Researcher: The site on UPF0102 protein IAD18_04675 mixes charged and nonpolar side chains along a helix and an adjoining strand, so a binder must cover greasy surface while accommodating charges and backbone hydrogen bonds.

The target is MAKHNIFGKKGEEAAFEVLLKNGYLIRDRNWRCGKYEIDIVAEKNNRIIIVEVKTRKEHVPDISQVITRAKIRHLIAAGNAYLSFFRLSNEIQFDVILITGEDENDFTVEHIPDAFMAPLQTYGQSSNL

The starting minibinder is MELTLEELIERARELLEEEDILGQPVAFRVGERRLYARAYADPDNDDPDEVTYALYLEEEDEDSSESRPRVRYRRIGDLRVRR

Structure prediction before any mutation:
Amino acid sequence: MAKHNIFGKKGEEAAFEVLLKNGYLIRDRNWRCGKYEIDIVAEKNNRIIIVEVKTRKEHVPDISQVITRAKIRHLIAAGNAYLSFFRLSNEIQFDVILITGEDENDFTVEHIPDAFMAPLQTYGQSSNL
Amino acid sequence: MELTLEELIERARELLEEEDILGQPVAFRVGERRLYARAYADPDNDDPDEVTYALYLEEEDEDSSESRPRVRYRRIGDLRVRR
Repeated sequence: MAKHNIFGKKGEEAAFEVLLKNGYLIRDRNWRCGKYEIDIVAEKNNRIIIVEVKTRKEHVPDISQVITRAKIRHLIAAGNAYLSFFRLSNEIQFDVILITGEDENDFTVEHIPDAFMAPLQTYGQSSNL
Repeated sequence: MELTLEELIERARELLEEEDILGQPVAFRVGERRLYARAYADPDNDDPDEVTYALYLEEEDEDSSESRPRVRYRRIGDLRVRR
């Protein structure tokens, strides 16, 4: 049986609605700049929020199995590019939306806010003590 | 008194006809039920003045939590709306 997700782009539309319900203001969808791509850029509580949408056929409880370290680094760079492009000084946050289902007829959307952080900012706050 | 599935869909159609949202997903209530409508390209719909929606019942998943909220979408029908 095929294991690929057959409703990937359609799943992003459901992610959009979940973000709105959770009080997010949507800034951009499918933002591209050079090699950088961001699925959804949102804003809440004066933070710029970079949202990655992942679609899977089966639920995967461990976030490390959903998004690779290489993708995390890429998203952090893309988020910094977004801030520079628009000359924004906001704090930045990274969320993951995981969509799980066989197809578009019955699926679950899980919102994982603050799924990972930029390592340099975290180390700066912690390692000075 | 419970609404039938057909009554639920028809009331959803009426609400979507009032929305000034071109092909955008819409979440709304009909009675006590939460619904989500997603526009899609129906190959059998040639009318440029109609939008086809997949209509879903929105349910909170049993495993949902405040730190990782989960929502289940179950498709209950399709409808065409004139714009």

How do they meet?

Modeller: The binder's fourth strand pairs with the target strand around F107 and V109, and its sheet lies against the target helix. All structures and outcomes here are computed predictions, untested by experiment.

Researcher: In strand 2, binder R38 touches target K10 and E13 and forms a salt bridge with E104. What does R38V do?

Modeller: It comes out ahead in the prediction and becomes the baseline. Valine still touches target K10, while binder Y36 gains contact with target E13, and binder Y40 with K10. Removing a positive charge beside that lysine may outweigh the lost bridge.

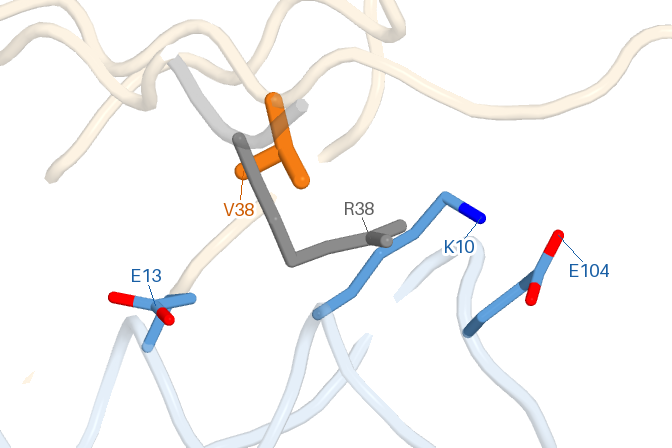
R38V near target K10, E13 and E104, with the old side chain gray, the new orange and target residues blue. Throughout, dashed lines are the polar contacts of just the one model drawn; a bond that most other predictions lack is treated as absent in the text.

Researcher: Binder Y73, in strand 4, rests against target A14, F107 and V109. And Y73F?

Modeller: It is superior by the score and is carried forward. Phenylalanine keeps those contacts and the backbone bond to F107, adding target E17 and V18. Without the hydroxyl, the ring probably settles better into this largely nonpolar patch.

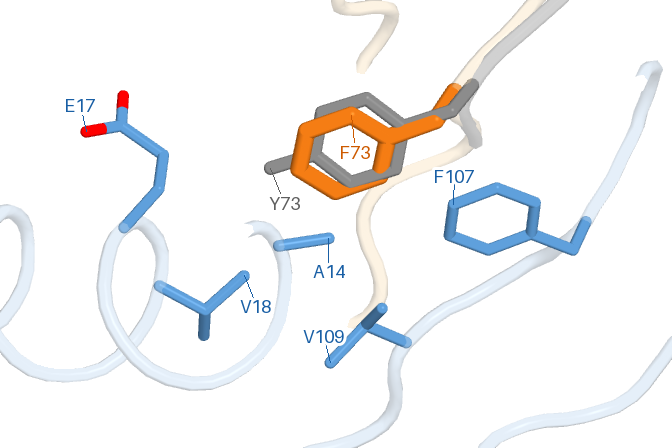
Y73F among target A14, E17, V18, F107 and V109.

Researcher: What about E14A, in the binder's first helix, where the glutamate has no lasting target contact?

Modeller: The prediction is essentially unchanged, so the baseline stays. Alanine makes no lasting contact either.

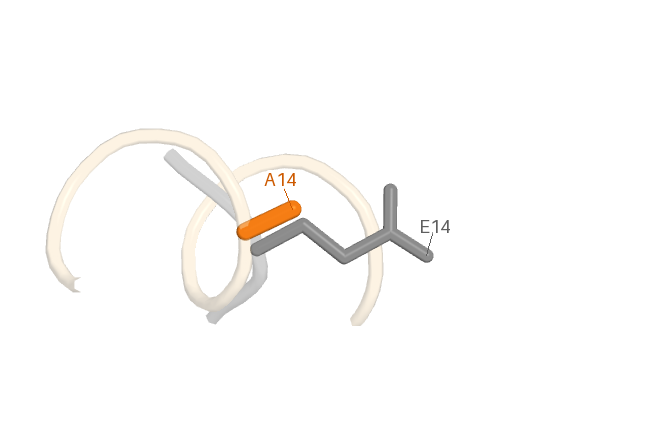
E14A, with no target residue near enough to draw.

Researcher: Binder R34, in strand 2, pairs with target E17 and lies against the like-charged K21. How does R34I fare?

Modeller: It is expected to hurt and is dropped. Isoleucine touches target E17, V18 and K21, but that packing apparently cannot replace the salt bridge.

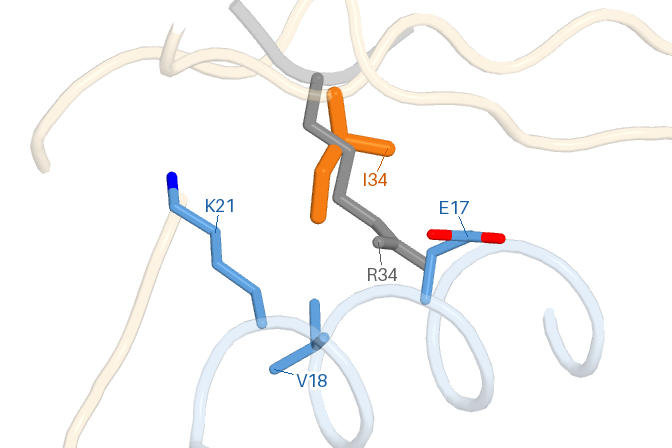
R34I by target E17, V18 and K21, with the old binder overlaid on the new pose.

Researcher: In strand 4, binder R70 contacts target H59, T108 and E110, while binder R74 grazes target N105 and D106. What of R70F/R74N?

Modeller: That design falls far behind in the prediction, with no reliable placement on the target. Neither mutation can be blamed separately.

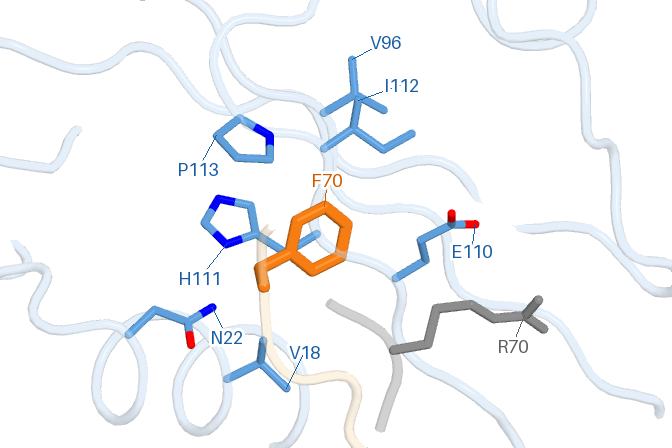
R70F overlaid on the baseline pose, near target residues including E110, H111 and I112.

Researcher: Binder R75, also in strand 4, sits near target K10, forms a salt bridge with E104 and hydrogen-bonds to N105. What follows from R75N?

Modeller: It is expected to be a weaker binder. Backbone pairing and packing with target N105 survive, but the bridge and the additional hydrogen bond go. Asparagine may be too short for this polar loop.

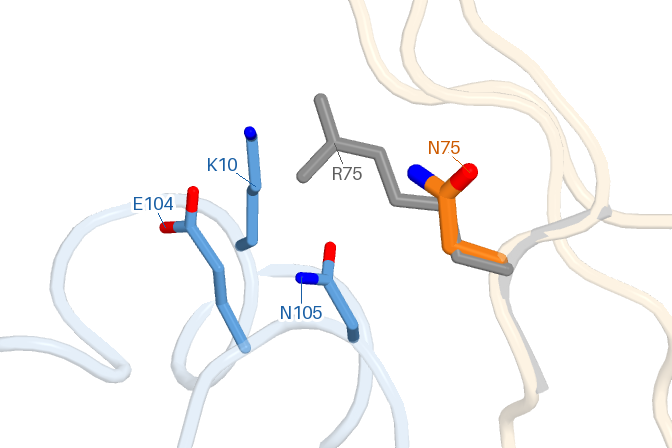
R75N beside target K10, E104 and N105.

Researcher: And R75Y, replacing that same partner of target E104 and N105?

Modeller: It is far inferior by the score. Tyrosine retains the same contacts as asparagine, so these don't explain the larger loss; a rigid ring may fit poorly.

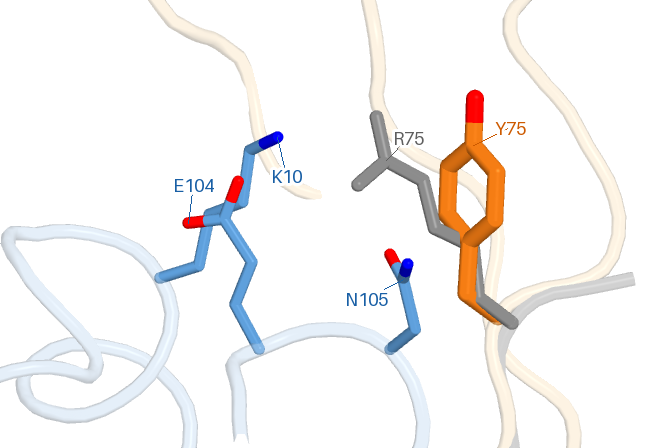
R75Y with target K10, E104 and N105.

Researcher: Along that strand, binder R72 forms a salt bridge with target D106. What happens with R72I?

Modeller: It is predicted to destabilize the complex greatly. No dependable binding arrangement emerges, plausibly because isoleucine cannot supply the charge pair.

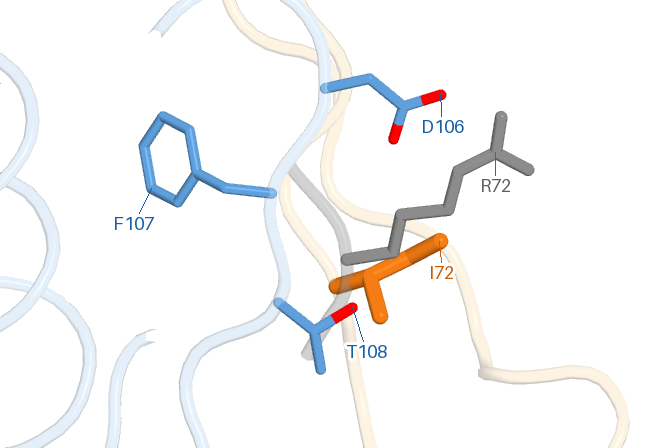
R72I overlaid on the baseline pose, beside target D106, F107 and T108.

Researcher: Binder loop residue S67 only brushes target H111 and P113. How about S67H?

Modeller: It is level by the score and is not kept. Histidine stays just as peripheral.

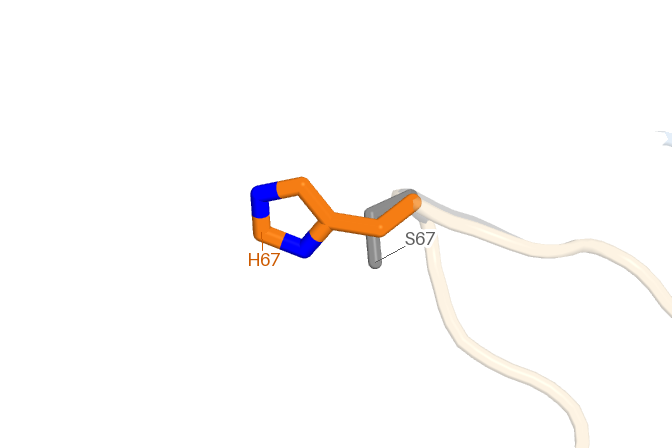
S67H, with no target residue close enough to show.

Researcher: Binder P69, in that loop, touches target H111, and binder V71, in strand 4, touches target V18. What does P69L/V71I give?

Modeller: The prediction hardly moves, and the baseline stands. Leucine reaches target V18 and N22, isoleucine adds K21, and the backbone bonds to H111 and V109 persist. Binder P25 and R34 lose some packing, perhaps offsetting the gains.

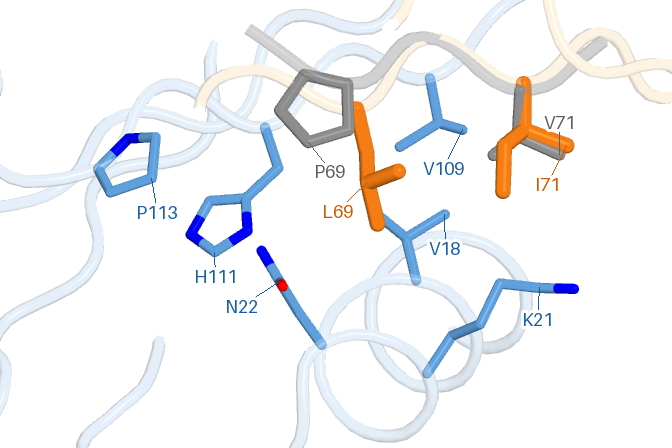
P69L/V71I near target V18, K21, N22, V109 and H111.

Researcher: Binder Y36, in strand 2, lies on target E13 and E17 and hydrogen-bonds to the E13 backbone. What about Y36K?

Modeller: It is expected to be a much weaker binder, and its placement becomes uncertain. Although lysine complements glutamate in charge, this spot seems to need a broad ring covering the helix.

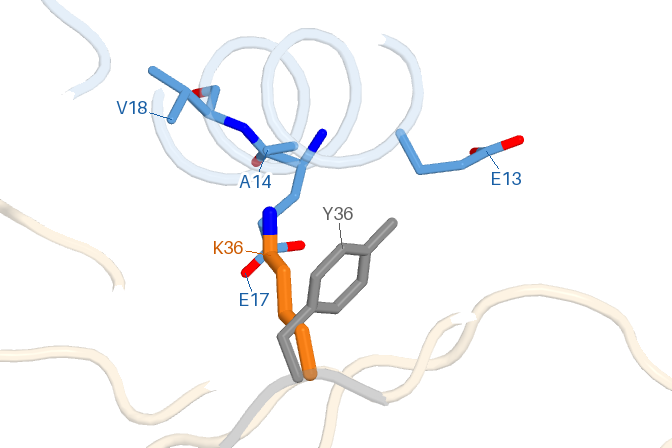
Y36K overlaid on the baseline pose, by target E13, A14, E17 and V18.

Researcher: Binder A27, in strand 1, grazes target E17, and binder A54, in strand 3, touches target K10. And A27L/A54G?

Modeller: The pair is expected to hurt badly, leaving no trustworthy docked structure. Leucine might crowd the interface, or glycine loosen the sheet; their effects aren't separated.

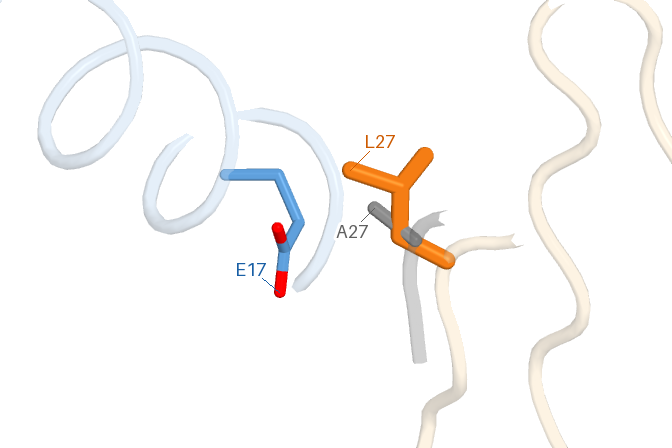
A27L beside target E17.

Researcher: P25S/R75Q changes a binder loop proline touching target E13, plus the arginine bridging to target E104. Where does that land?

Modeller: About even in the prediction, so it is not adopted. Serine only skims E13, and glutamine keeps backbone pairing and packing with target N105 without the bridge. Unless serine compensates, a long, flexible polar side chain may matter more here than positive charge.

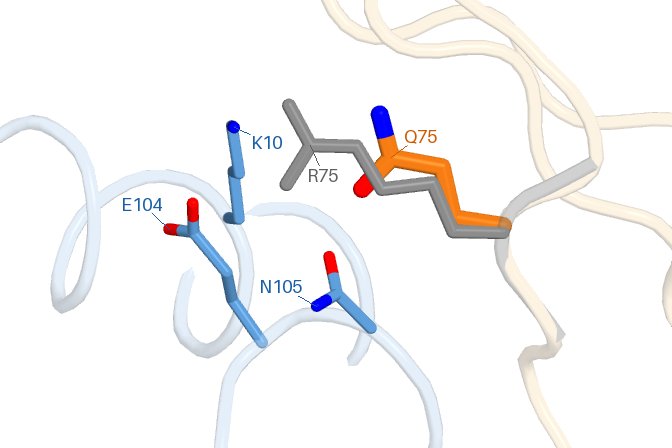
R75Q near target K10, E104 and N105.

Researcher: What about P69T/R75E, altering the binder's contacts with target H111 and with E104 and N105?

Modeller: It comes out far behind in the prediction, without a credible bound arrangement. Glutamate could repel target E104, though threonine may contribute too.

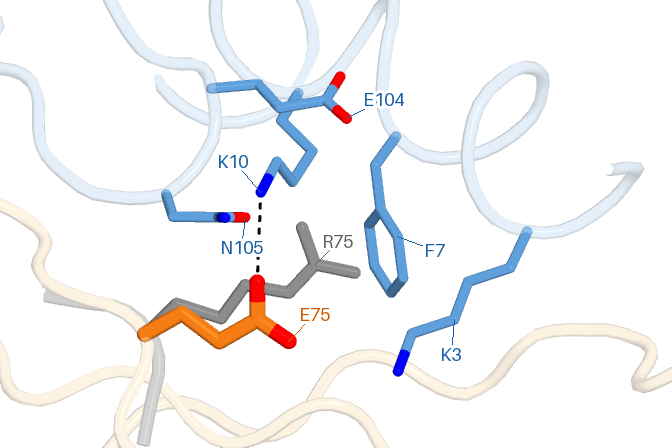
R75E with target K3, F7, K10, E104 and N105.

Researcher: And R75F alone, at the arginine that meets target E104 and N105?

Modeller: By the score it is greatly inferior. Phenylalanine keeps only the backbone bond and packing with N105. Binder R72 and R74 gain packing while P25 loses it. As with tyrosine, a ring seems ill suited to these polar surroundings.

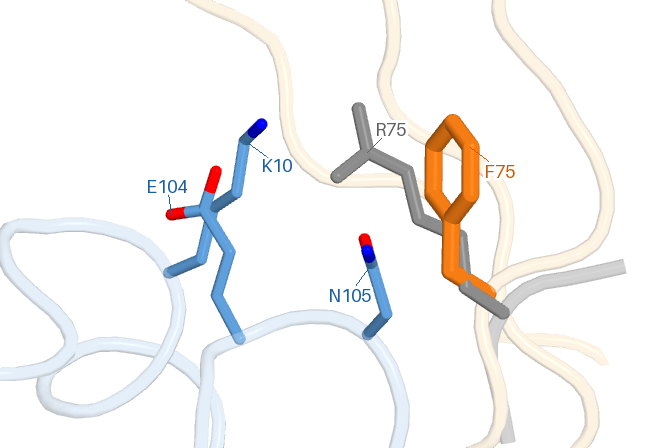
R75F alongside target K10, E104 and N105.

Researcher: In strand 2, binder Y36 covers target E13 and E17, and binder A39 just reaches target K9. What does Y36W/A39P do?

Modeller: It is predicted to stabilize the complex and becomes the baseline. Tryptophan loses the hydrogen bond but covers target A14 as well as E13 and E17; proline has no persistent target contact. The larger ring may help, but proline could reshape the strand, so neither gets sole credit.

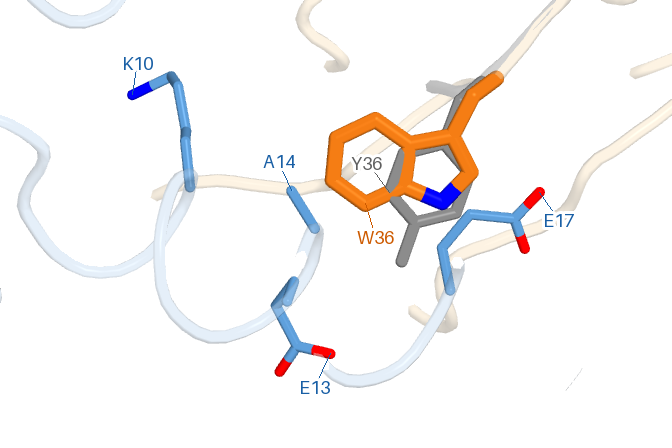
Y36W against target K10, E13, A14 and E17.

Researcher: What of S67A, at the binder serine skimming target H111 and P113?

Modeller: It roughly ties in the prediction and is left out. Alanine makes the same marginal contacts.

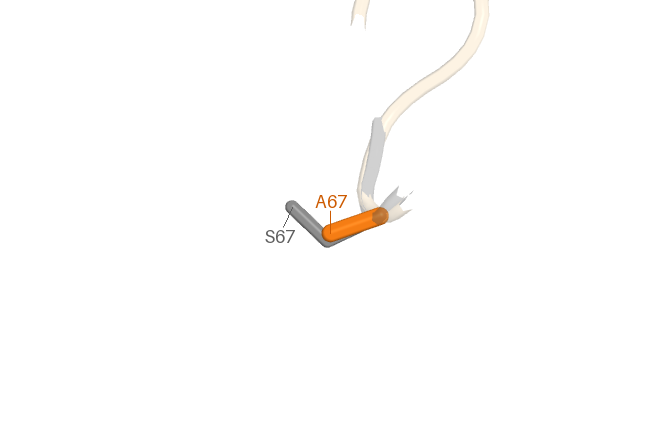
S67A, with no target residue within drawing range.

Researcher: Which design is best overall?

Modeller: Y36W/R38V/A39P/Y73F, which is far superior to the start by the score and has a confidently predicted interface.

Its sequence is MELTLEELIERARELLEEEDILGQPVAFRVGERRLWAVPYADPDNDDPDEVTYALYLEEEDEDSSESRPRVRFRRIGDLRVRR

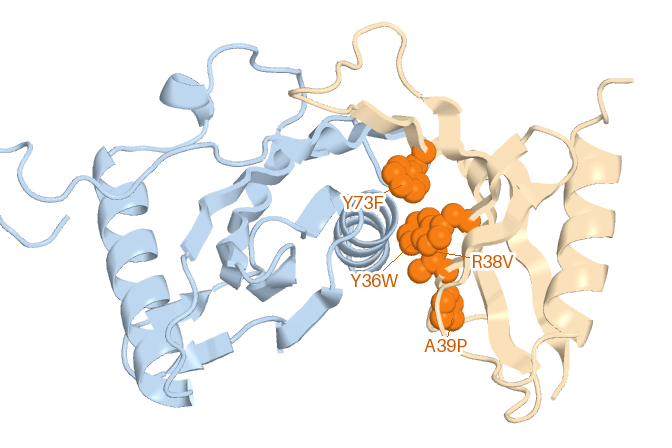
The final complex, with the target pale blue, the binder pale orange and mutated side chains as orange spheres.

Researcher: So what does this target want from a binder?

Modeller: The predictions favor backbone pairing from binder positions 69, 71, 73 and 75 to target H111, V109, F107 and N105. Against the target helix, they favor phenylalanine at binder position 73, a broad aromatic at 36 and a small, uncharged valine at 38. Around that core, they favor binder arginines at 34 and 72, facing target E17 and D106, and a long polar side chain at 75, arginine or possibly glutamine.

They argue against arginine at 38, lysine at 36, isoleucine at 34 or 72, and asparagine or aromatics at 75. Binder positions 27, 54, 70 and 74 warrant caution, though the evidence comes only from paired mutations.